Engineer: A phenylalanine stands out on a strand of the target, an F-box associated domain-containing protein from Caenorhabditis remanei. What surrounds it when this 63-residue minibinder sits alongside?

Target: MLFDLQLEFEKLTISLNSKSDKFLFNQISNKFGLVEDLRISPSWHPGFSPVFTSWPQKIIIMNSAWFTLESLLACPCTRIKLGCSPLGDKDVDEILQKWKAGGFPYLEYLFVEGESISNRWNRWMVIQTDDVSKKATIHTDYKRIEISVTPFD

Starting binder: PDESSALEIRVSRENGKLVAKLTVDGVSFDFTVRSISLKDNRLSLVIANGDMVLEFVLRRKKQ

Predicted complex (target, then binder):
């Protein structure tokens, strides 16, 4: 049974474990740009360190122990959600400083959850880019930080 | 070039079972089909290769 329709990839969910074929994953990762929403389900692997050459519009990584600050700084996605992240407060501060300087022109939403994120019950801040073209609301809570970019008024 | 931007999934029937061939830049991988369904404008396809499971949601292009 074959479908000869013009279809586009709306969402891809990839479930991995330590036995998963890394070559197959790397081949698929070259085509992440064809997908609107990408979700990488809970998987760990000590040697898992993919290099993305193509990015979706939105990405969710449920267990993001392998997703480095360097990867995040290079990520052009509009919405990014990182679970079980090794990133800490200093890493988040670096992201925010780069955002203020115009370094993430497409970013609309960033969520980071992880044991290295400080618990902050004073959960509302508003910041602006240095050129005052965008505003962002920062919400912090238990082990998480959520950043929402507000359109220019 | 243009072929490198393509990700193809071919579903066929073998011995009464559905199988899928995923082709990425001319390299093909064989998958078993865990489920396939069509609802409204969305095709949901779950395929597996060993321990890797791929769930696709596809929709018809607007044009």
């Amino acid at each position: 049974m074959l479908f000869d329709l013009q279809l586009e990839f709306e969402k891809l969910t990839i479930s991995l474990n330590s036995k998963s074929d890394k070559f197959l994953f790397n081949q698929i990762s070259n085509k992440f740009g064809l997908v609107e929403d990408l979700r990488i389900s809970p998987s760990w692997h000590p040697g898992f360190s993919p290099v993305f050459t193509s990015w979706p519009q939105k990405i969710i990584i449920m267990n993001s122990a392998w997703f480095t600050l360097e990867s995040l700084l290079a990520c052009p996605c509009t919405r990014i959600k990182l679970g079980c992240s090794p990133l800490g407060d200093k890493d988040v501060d670096e992201i925010l400083q780069k955002w203020k300087a115009g370094g993430f022109p497409y970013l609309e939403y960033l969520f980071v959850e992880g044991e290295s994120i400080s618990n902050r019950w004073n959960r509302w801040m508003v910041i602006q880019t240095d050129d005052v073209s965008k505003k962002a609301t920062i919400h912090t809570d238990y082990k998480r930080i959520e950043i929402s970019v507000t359109p220019f008024d | 070039p243009d072929e490198s931007s393509a990700l193809e999934i071919r579903v066929s029937r073998e011995n009464g079972k559905l199988v899928a061939k995923l082709t990425v830049d001319g390299v093909s991988f064989d998958f078993t089909v865990r489920s396939i369904s069509l609802k409204d404008n969305r095709l949901s396809l779950v395929i597996a290769n060993g321990d890797m499971v791929l769930e696709f949601v596809l929709r018809r292009k607007k044009q």

Analyst: That is the target's F9. Its strand pairs backbone to backbone with the binder's fifth strand, while a target helix bearing F23, L24, Q27, I28 and K31 lies against the binder's sheet. Every structure and binding effect here, however believable, is computed rather than measured.

Engineer: The starting binder is the running best. Where do predictions put F29->I/L58->Y relative to it?

Analyst: Below it. The binder's F29 rests on the target's F23, L24 and Q27, but isoleucine reaches only L24. Tyrosine at 58 keeps the target's L7 and F9 and adds E8, while the binder's own L7 leaves F9. Either swap could be responsible.

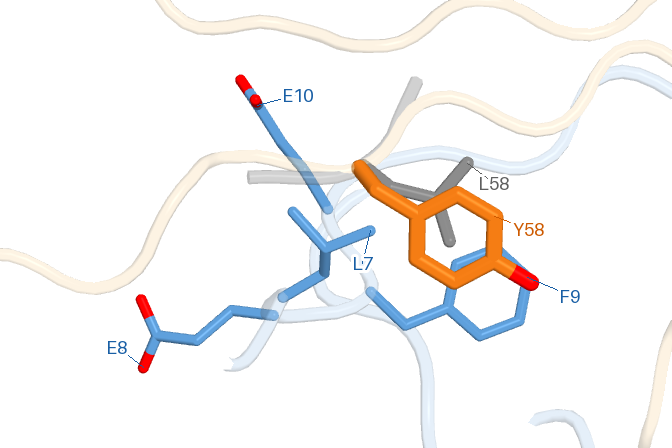
L58->Y beside target L7, E8, F9 and E10, with the old side chain gray, the new one orange and target residues blue. Here and below, any dashes link polar atoms that lie close in one sampled model; only those that persist from model to model count as bonds in the text.

Engineer: Is L54->S/R60->Q predicted to bind more strongly or more weakly?

Analyst: More weakly. From the fifth strand, the binder's L54 touches both I14 on the target's strand and I28 on its helix. Small, polar serine only grazes the strand, probably leaving that greasy space underfilled. Binder position 60 is peripheral with either side chain.

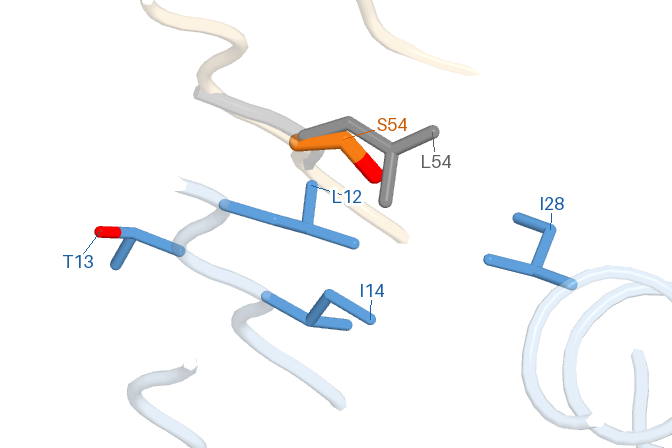
L54->S with target L12, T13, I14 and I28.

Engineer: Can S4->W/V57->N out-bind the running best in the models?

Analyst: No, it falls short. Asparagine keeps the backbone hydrogen bonds that the binder's V57 makes to target E10 and K11, but loses the packing against them. It also suits strands less well than valine, which may matter. Binder position 4 has no lasting contact either way.

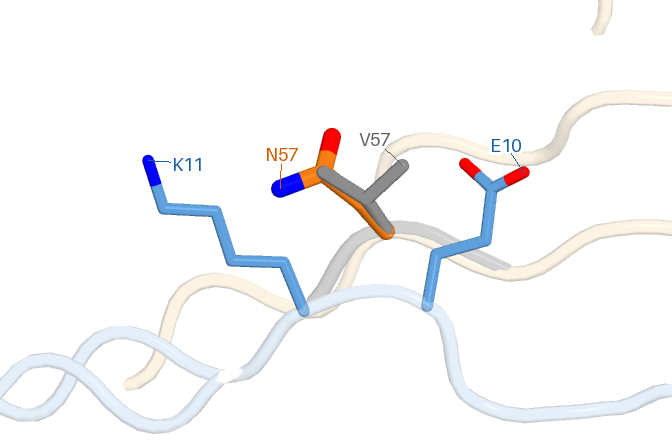
V57->N with target E10 and K11.

Engineer: Is S5->D/K39->D likely to make the binder stickier?

Analyst: No, likely unchanged. The binder's S5, in its helix, only brushes target L34, and K39, on its third strand, has no regular partner. Neither aspartate engages the target, and the running best stays.

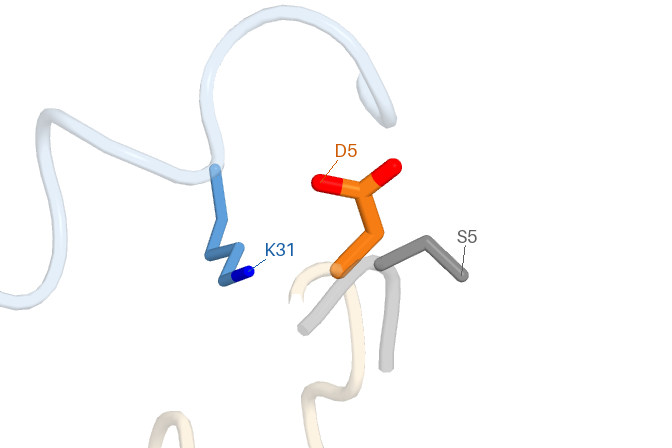
S5->D with target K31.

Engineer: Where is L7->G/F29->K expected to land?

Analyst: Far below the running best, with no reliable placement on the target. The binder's first-strand L7 had covered target F9, and its F29 had covered the helix. I infer that removing one hydrophobic side chain and replacing the other with a charged one costs too much packing, though their shares are unknown.

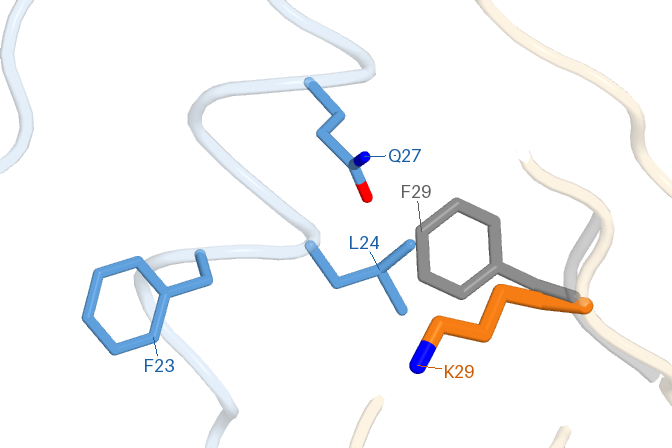
F29->K with target F23, L24 and Q27.

Engineer: Does R10->Y/V24->H come out as a stronger or weaker predicted binder?

Analyst: Much weaker, and again the complex is too uncertain to read. The binder's V24, on its second strand, had nestled against target Q27 and K31, where a larger, polar histidine may fit badly. Its R10 had merely skimmed target L2, but that swap could contribute too.

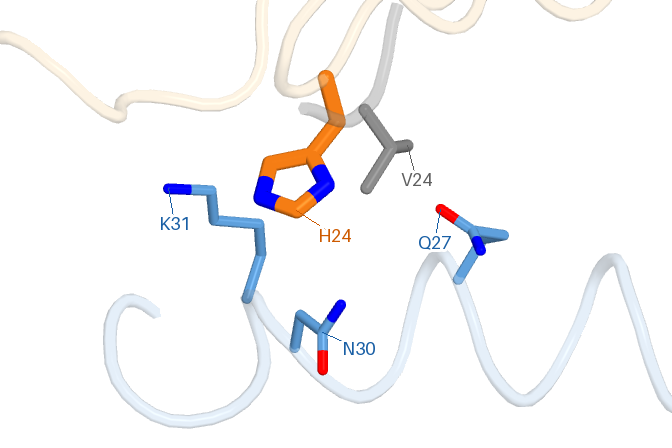
V24->H with target Q27, N30 and K31.

Engineer: Is A6->K/V11->N predicted to out-bind the running best?

Analyst: No, it trails. The binder's A6 only grazes target K31, and lysine loses that touch. At binder position 11, valine and asparagine both just brush the start of the target chain. Some contacts even appear elsewhere, so the interface does not explain the decline.

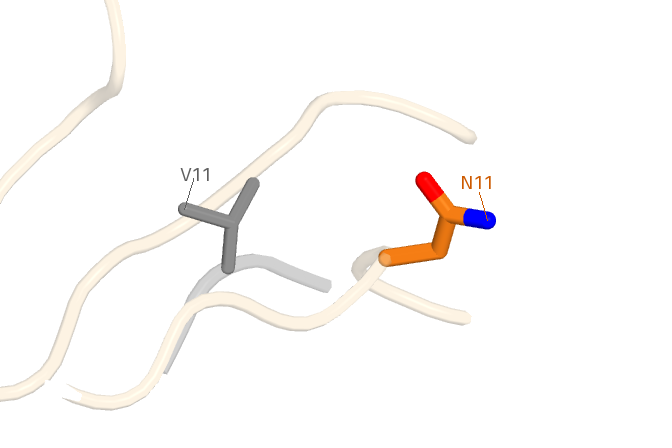
V11->N, with the old binder overlaid on the new pose and no target residue near enough to draw.

Engineer: Would you expect F31->V/V57->E to make the binder stickier?

Analyst: No, likely less sticky. The binder's third-strand F31 reaches target L24, which valine cannot do steadily. Glutamate at 57 keeps the backbone bonds but stops packing on target E10, a like charge. The binder's L22 and L54 also lose target I28, suggesting a looser hold on the helix.

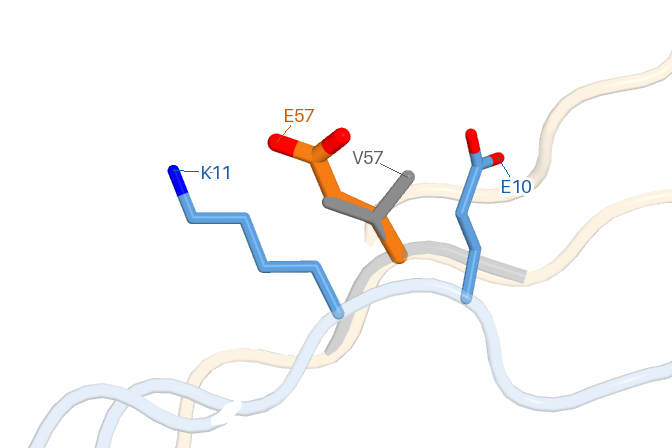
V57->E with target E10 and K11.

Engineer: Where do the models place F29->N/R59->A?

Analyst: Below the running best. Asparagine at 29 retains only target L24. Alanine at 59, on the fifth strand, keeps the backbone bond to target E8 and touches E10, but cannot form arginine's salt bridge with it. Both losses are plausible causes.

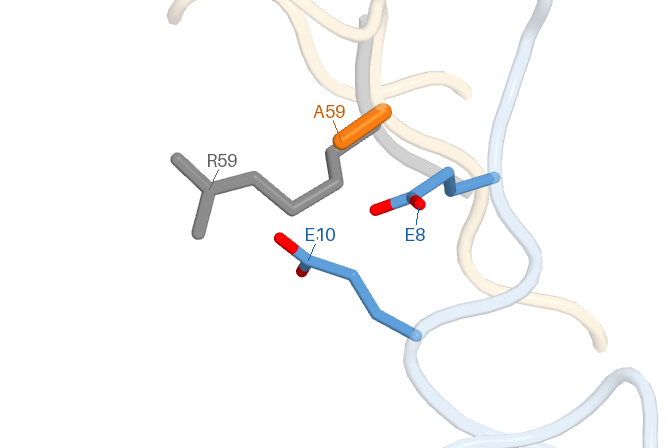
R59->A with target E8 and E10.

Engineer: Is I36->L/L58->M modelled as stronger or weaker?

Analyst: Neither, about on par, so it is not adopted. Methionine, flexible and hydrophobic, covers target L7 and F9 as leucine does. Binder position 36 gives up only a faint touch on target F3.

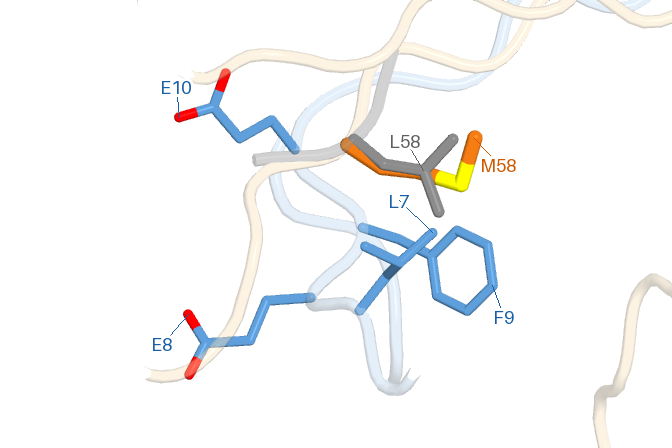
L58->M with target L7, E8, F9 and E10.

Engineer: Can E55->D/K61->Q beat the running best in predicted binding?

Analyst: No, it ties. Binder position 55 bonds to target T13 through its backbone, which aspartate preserves. In the binder's tail, glutamine keeps lysine's backbone bond and packing with target Q6, and drops the contact with E8 at no evident cost.

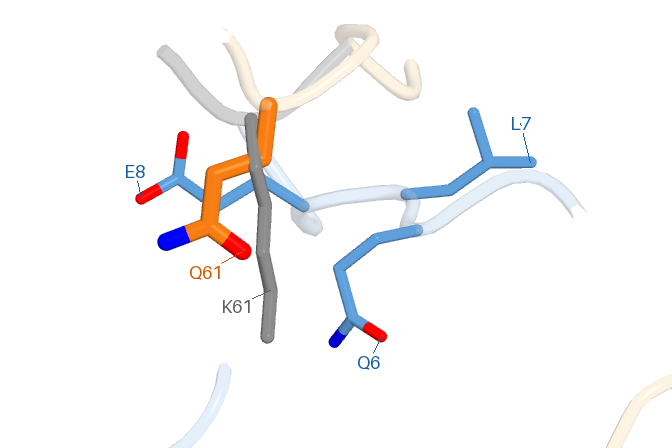
K61->Q with target Q6, L7 and E8.

Engineer: Is D2->L/D51->G likely to make the binder stickier?

Analyst: Yes, likely stickier, and it becomes the running best. In the loop before the fifth strand, the binder's D51 simply leans on target N17. Glycine instead makes a backbone-to-backbone hydrogen bond with N17, and its backbone also bonds to target S20. Its flexibility may let the strand pairing extend. Binder position 2 has no steady contact before or after, though its swap cannot be discounted.

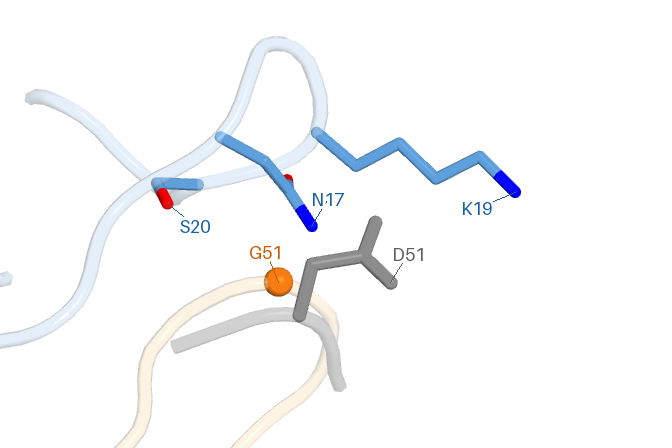
D51->G with target N17, K19 and S20.

Engineer: With those carried forward, where is V24->A/F29->D predicted to land?

Analyst: Far below the running best. Alanine loses valine's hold on target Q27 and K31, and aspartate loses all of phenylalanine's packing. The salt bridge from binder D25 to target K31 goes too, as do neighbouring contacts with target L24 and I28. The helix seems to lose much of its seat.

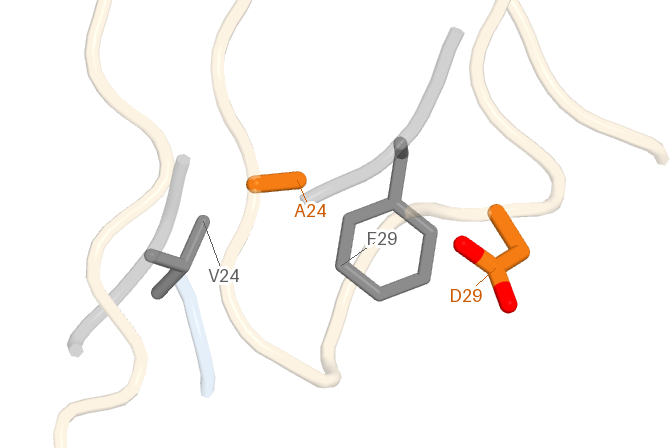
F29->D and V24->A, with the old binder overlaid on the new pose and no target residue near enough to draw.

Engineer: Should we expect stronger or weaker binding from L7->V/E55->N?

Analyst: Neither, roughly level. In the running best, the binder's L7 touches target F9, K31 and L34. Valine keeps only K31, so that full reach appears dispensable. Asparagine at 55 preserves the backbone bond to target T13.

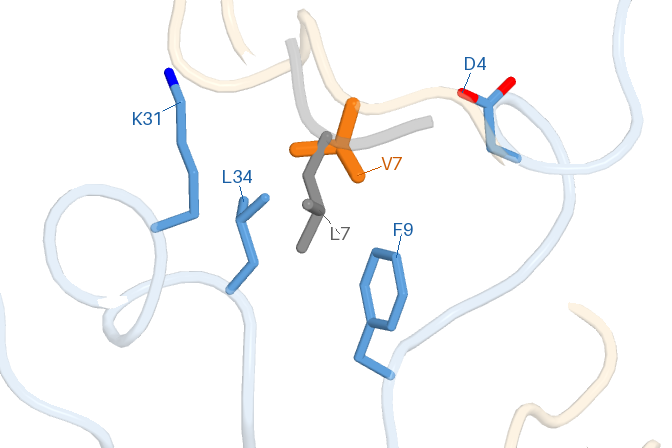
L7->V with target D4, F9, K31 and L34.

Engineer: Can G51->Y/R59->M out-bind the running best in the predictions?

Analyst: No, it falls well short. Tyrosine packs on target K19, S20 and D21 and still hydrogen-bonds to N17 and S20, but the backbone-to-backbone pairing with N17 is gone. Methionine keeps the backbone bond at 59 while losing the salt bridges arginine now makes to target E8, E10 and E36. Either loss could outweigh the added packing.

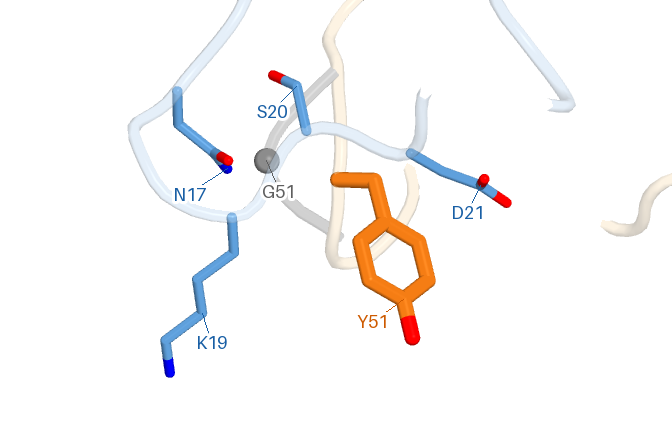
G51->Y with target N17, K19, S20 and D21.

Engineer: Is F29->H/V57->T likely to leave the binder stickier?

Analyst: No, likely unchanged. Histidine gives up packing on target F23 and Q27, but keeps L24 and hydrogen-bonds to Q27, which may compensate. Threonine, branched like valine, keeps the backbone bonds and the packing on target E10, though not on K11. The running best stands.

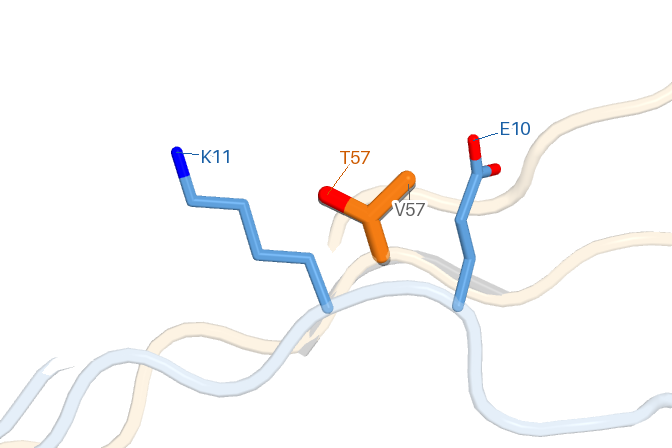
V57->T with target E10 and K11.

Engineer: Where do predictions put P1->S/S5->R relative to the running best?

Analyst: Above it, so both swaps are kept. These positions lie at the binder's tip and in its helix, and neither contacts the target steadily before or after. The contacts leave this gain unexplained.

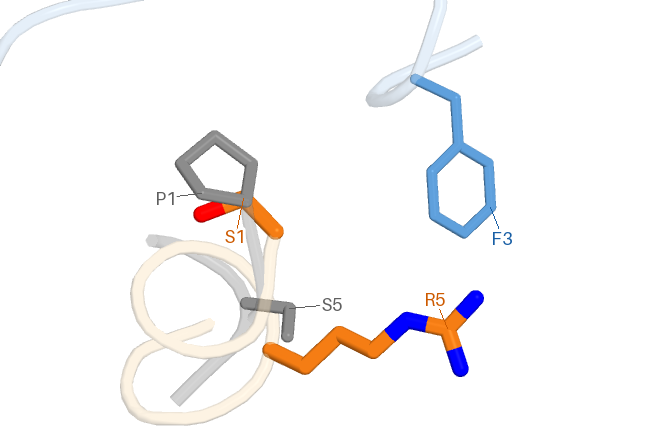
P1->S and S5->R with target F3.

Engineer: Which design is best overall?

Analyst: That one, carrying P1->S/D2->L/S5->R/D51->G. It is predicted to bind far better than the start, with a confidently modelled interface.

Final binder: SLESRALEIRVSRENGKLVAKLTVDGVSFDFTVRSISLKDNRLSLVIANGGMVLEFVLRRKKQ

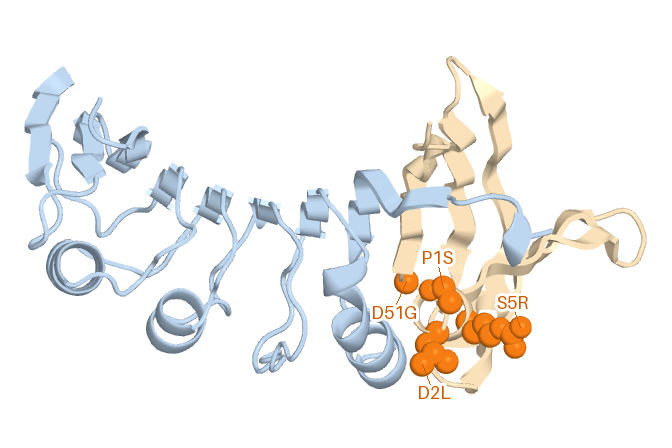
The whole final complex, with the target pale blue, the binder pale orange and side chains that differ from the start as orange spheres.

Engineer: What does this target want from a binder?

Analyst: The predictions favor a strand paired along the target from E8 to N17, with hydrophobic side chains covering F9 and the neighbouring helix. Because the swaps come in pairs, preferences at single positions remain inferences.

On the binder's pairing strand, they favor leucine at 54, valine or threonine at 57, leucine or methionine at 58, and arginine at 59 facing the target's glutamates, with glycine at 51 leading in. The binder's M52 and F56 add hydrophobic packing, though neither is varied. Position 55 bonds through its backbone and accepts aspartate or asparagine.

Against the target's helix, they favor valine at binder position 24, phenylalanine or perhaps histidine at 29, phenylalanine at 31, and leucine or valine at 7. They argue against charge at 29, shrinking 24, 31 or 54, bulk at 24 or 51, asparagine or glutamate at 57, and removing the positive charge at 59.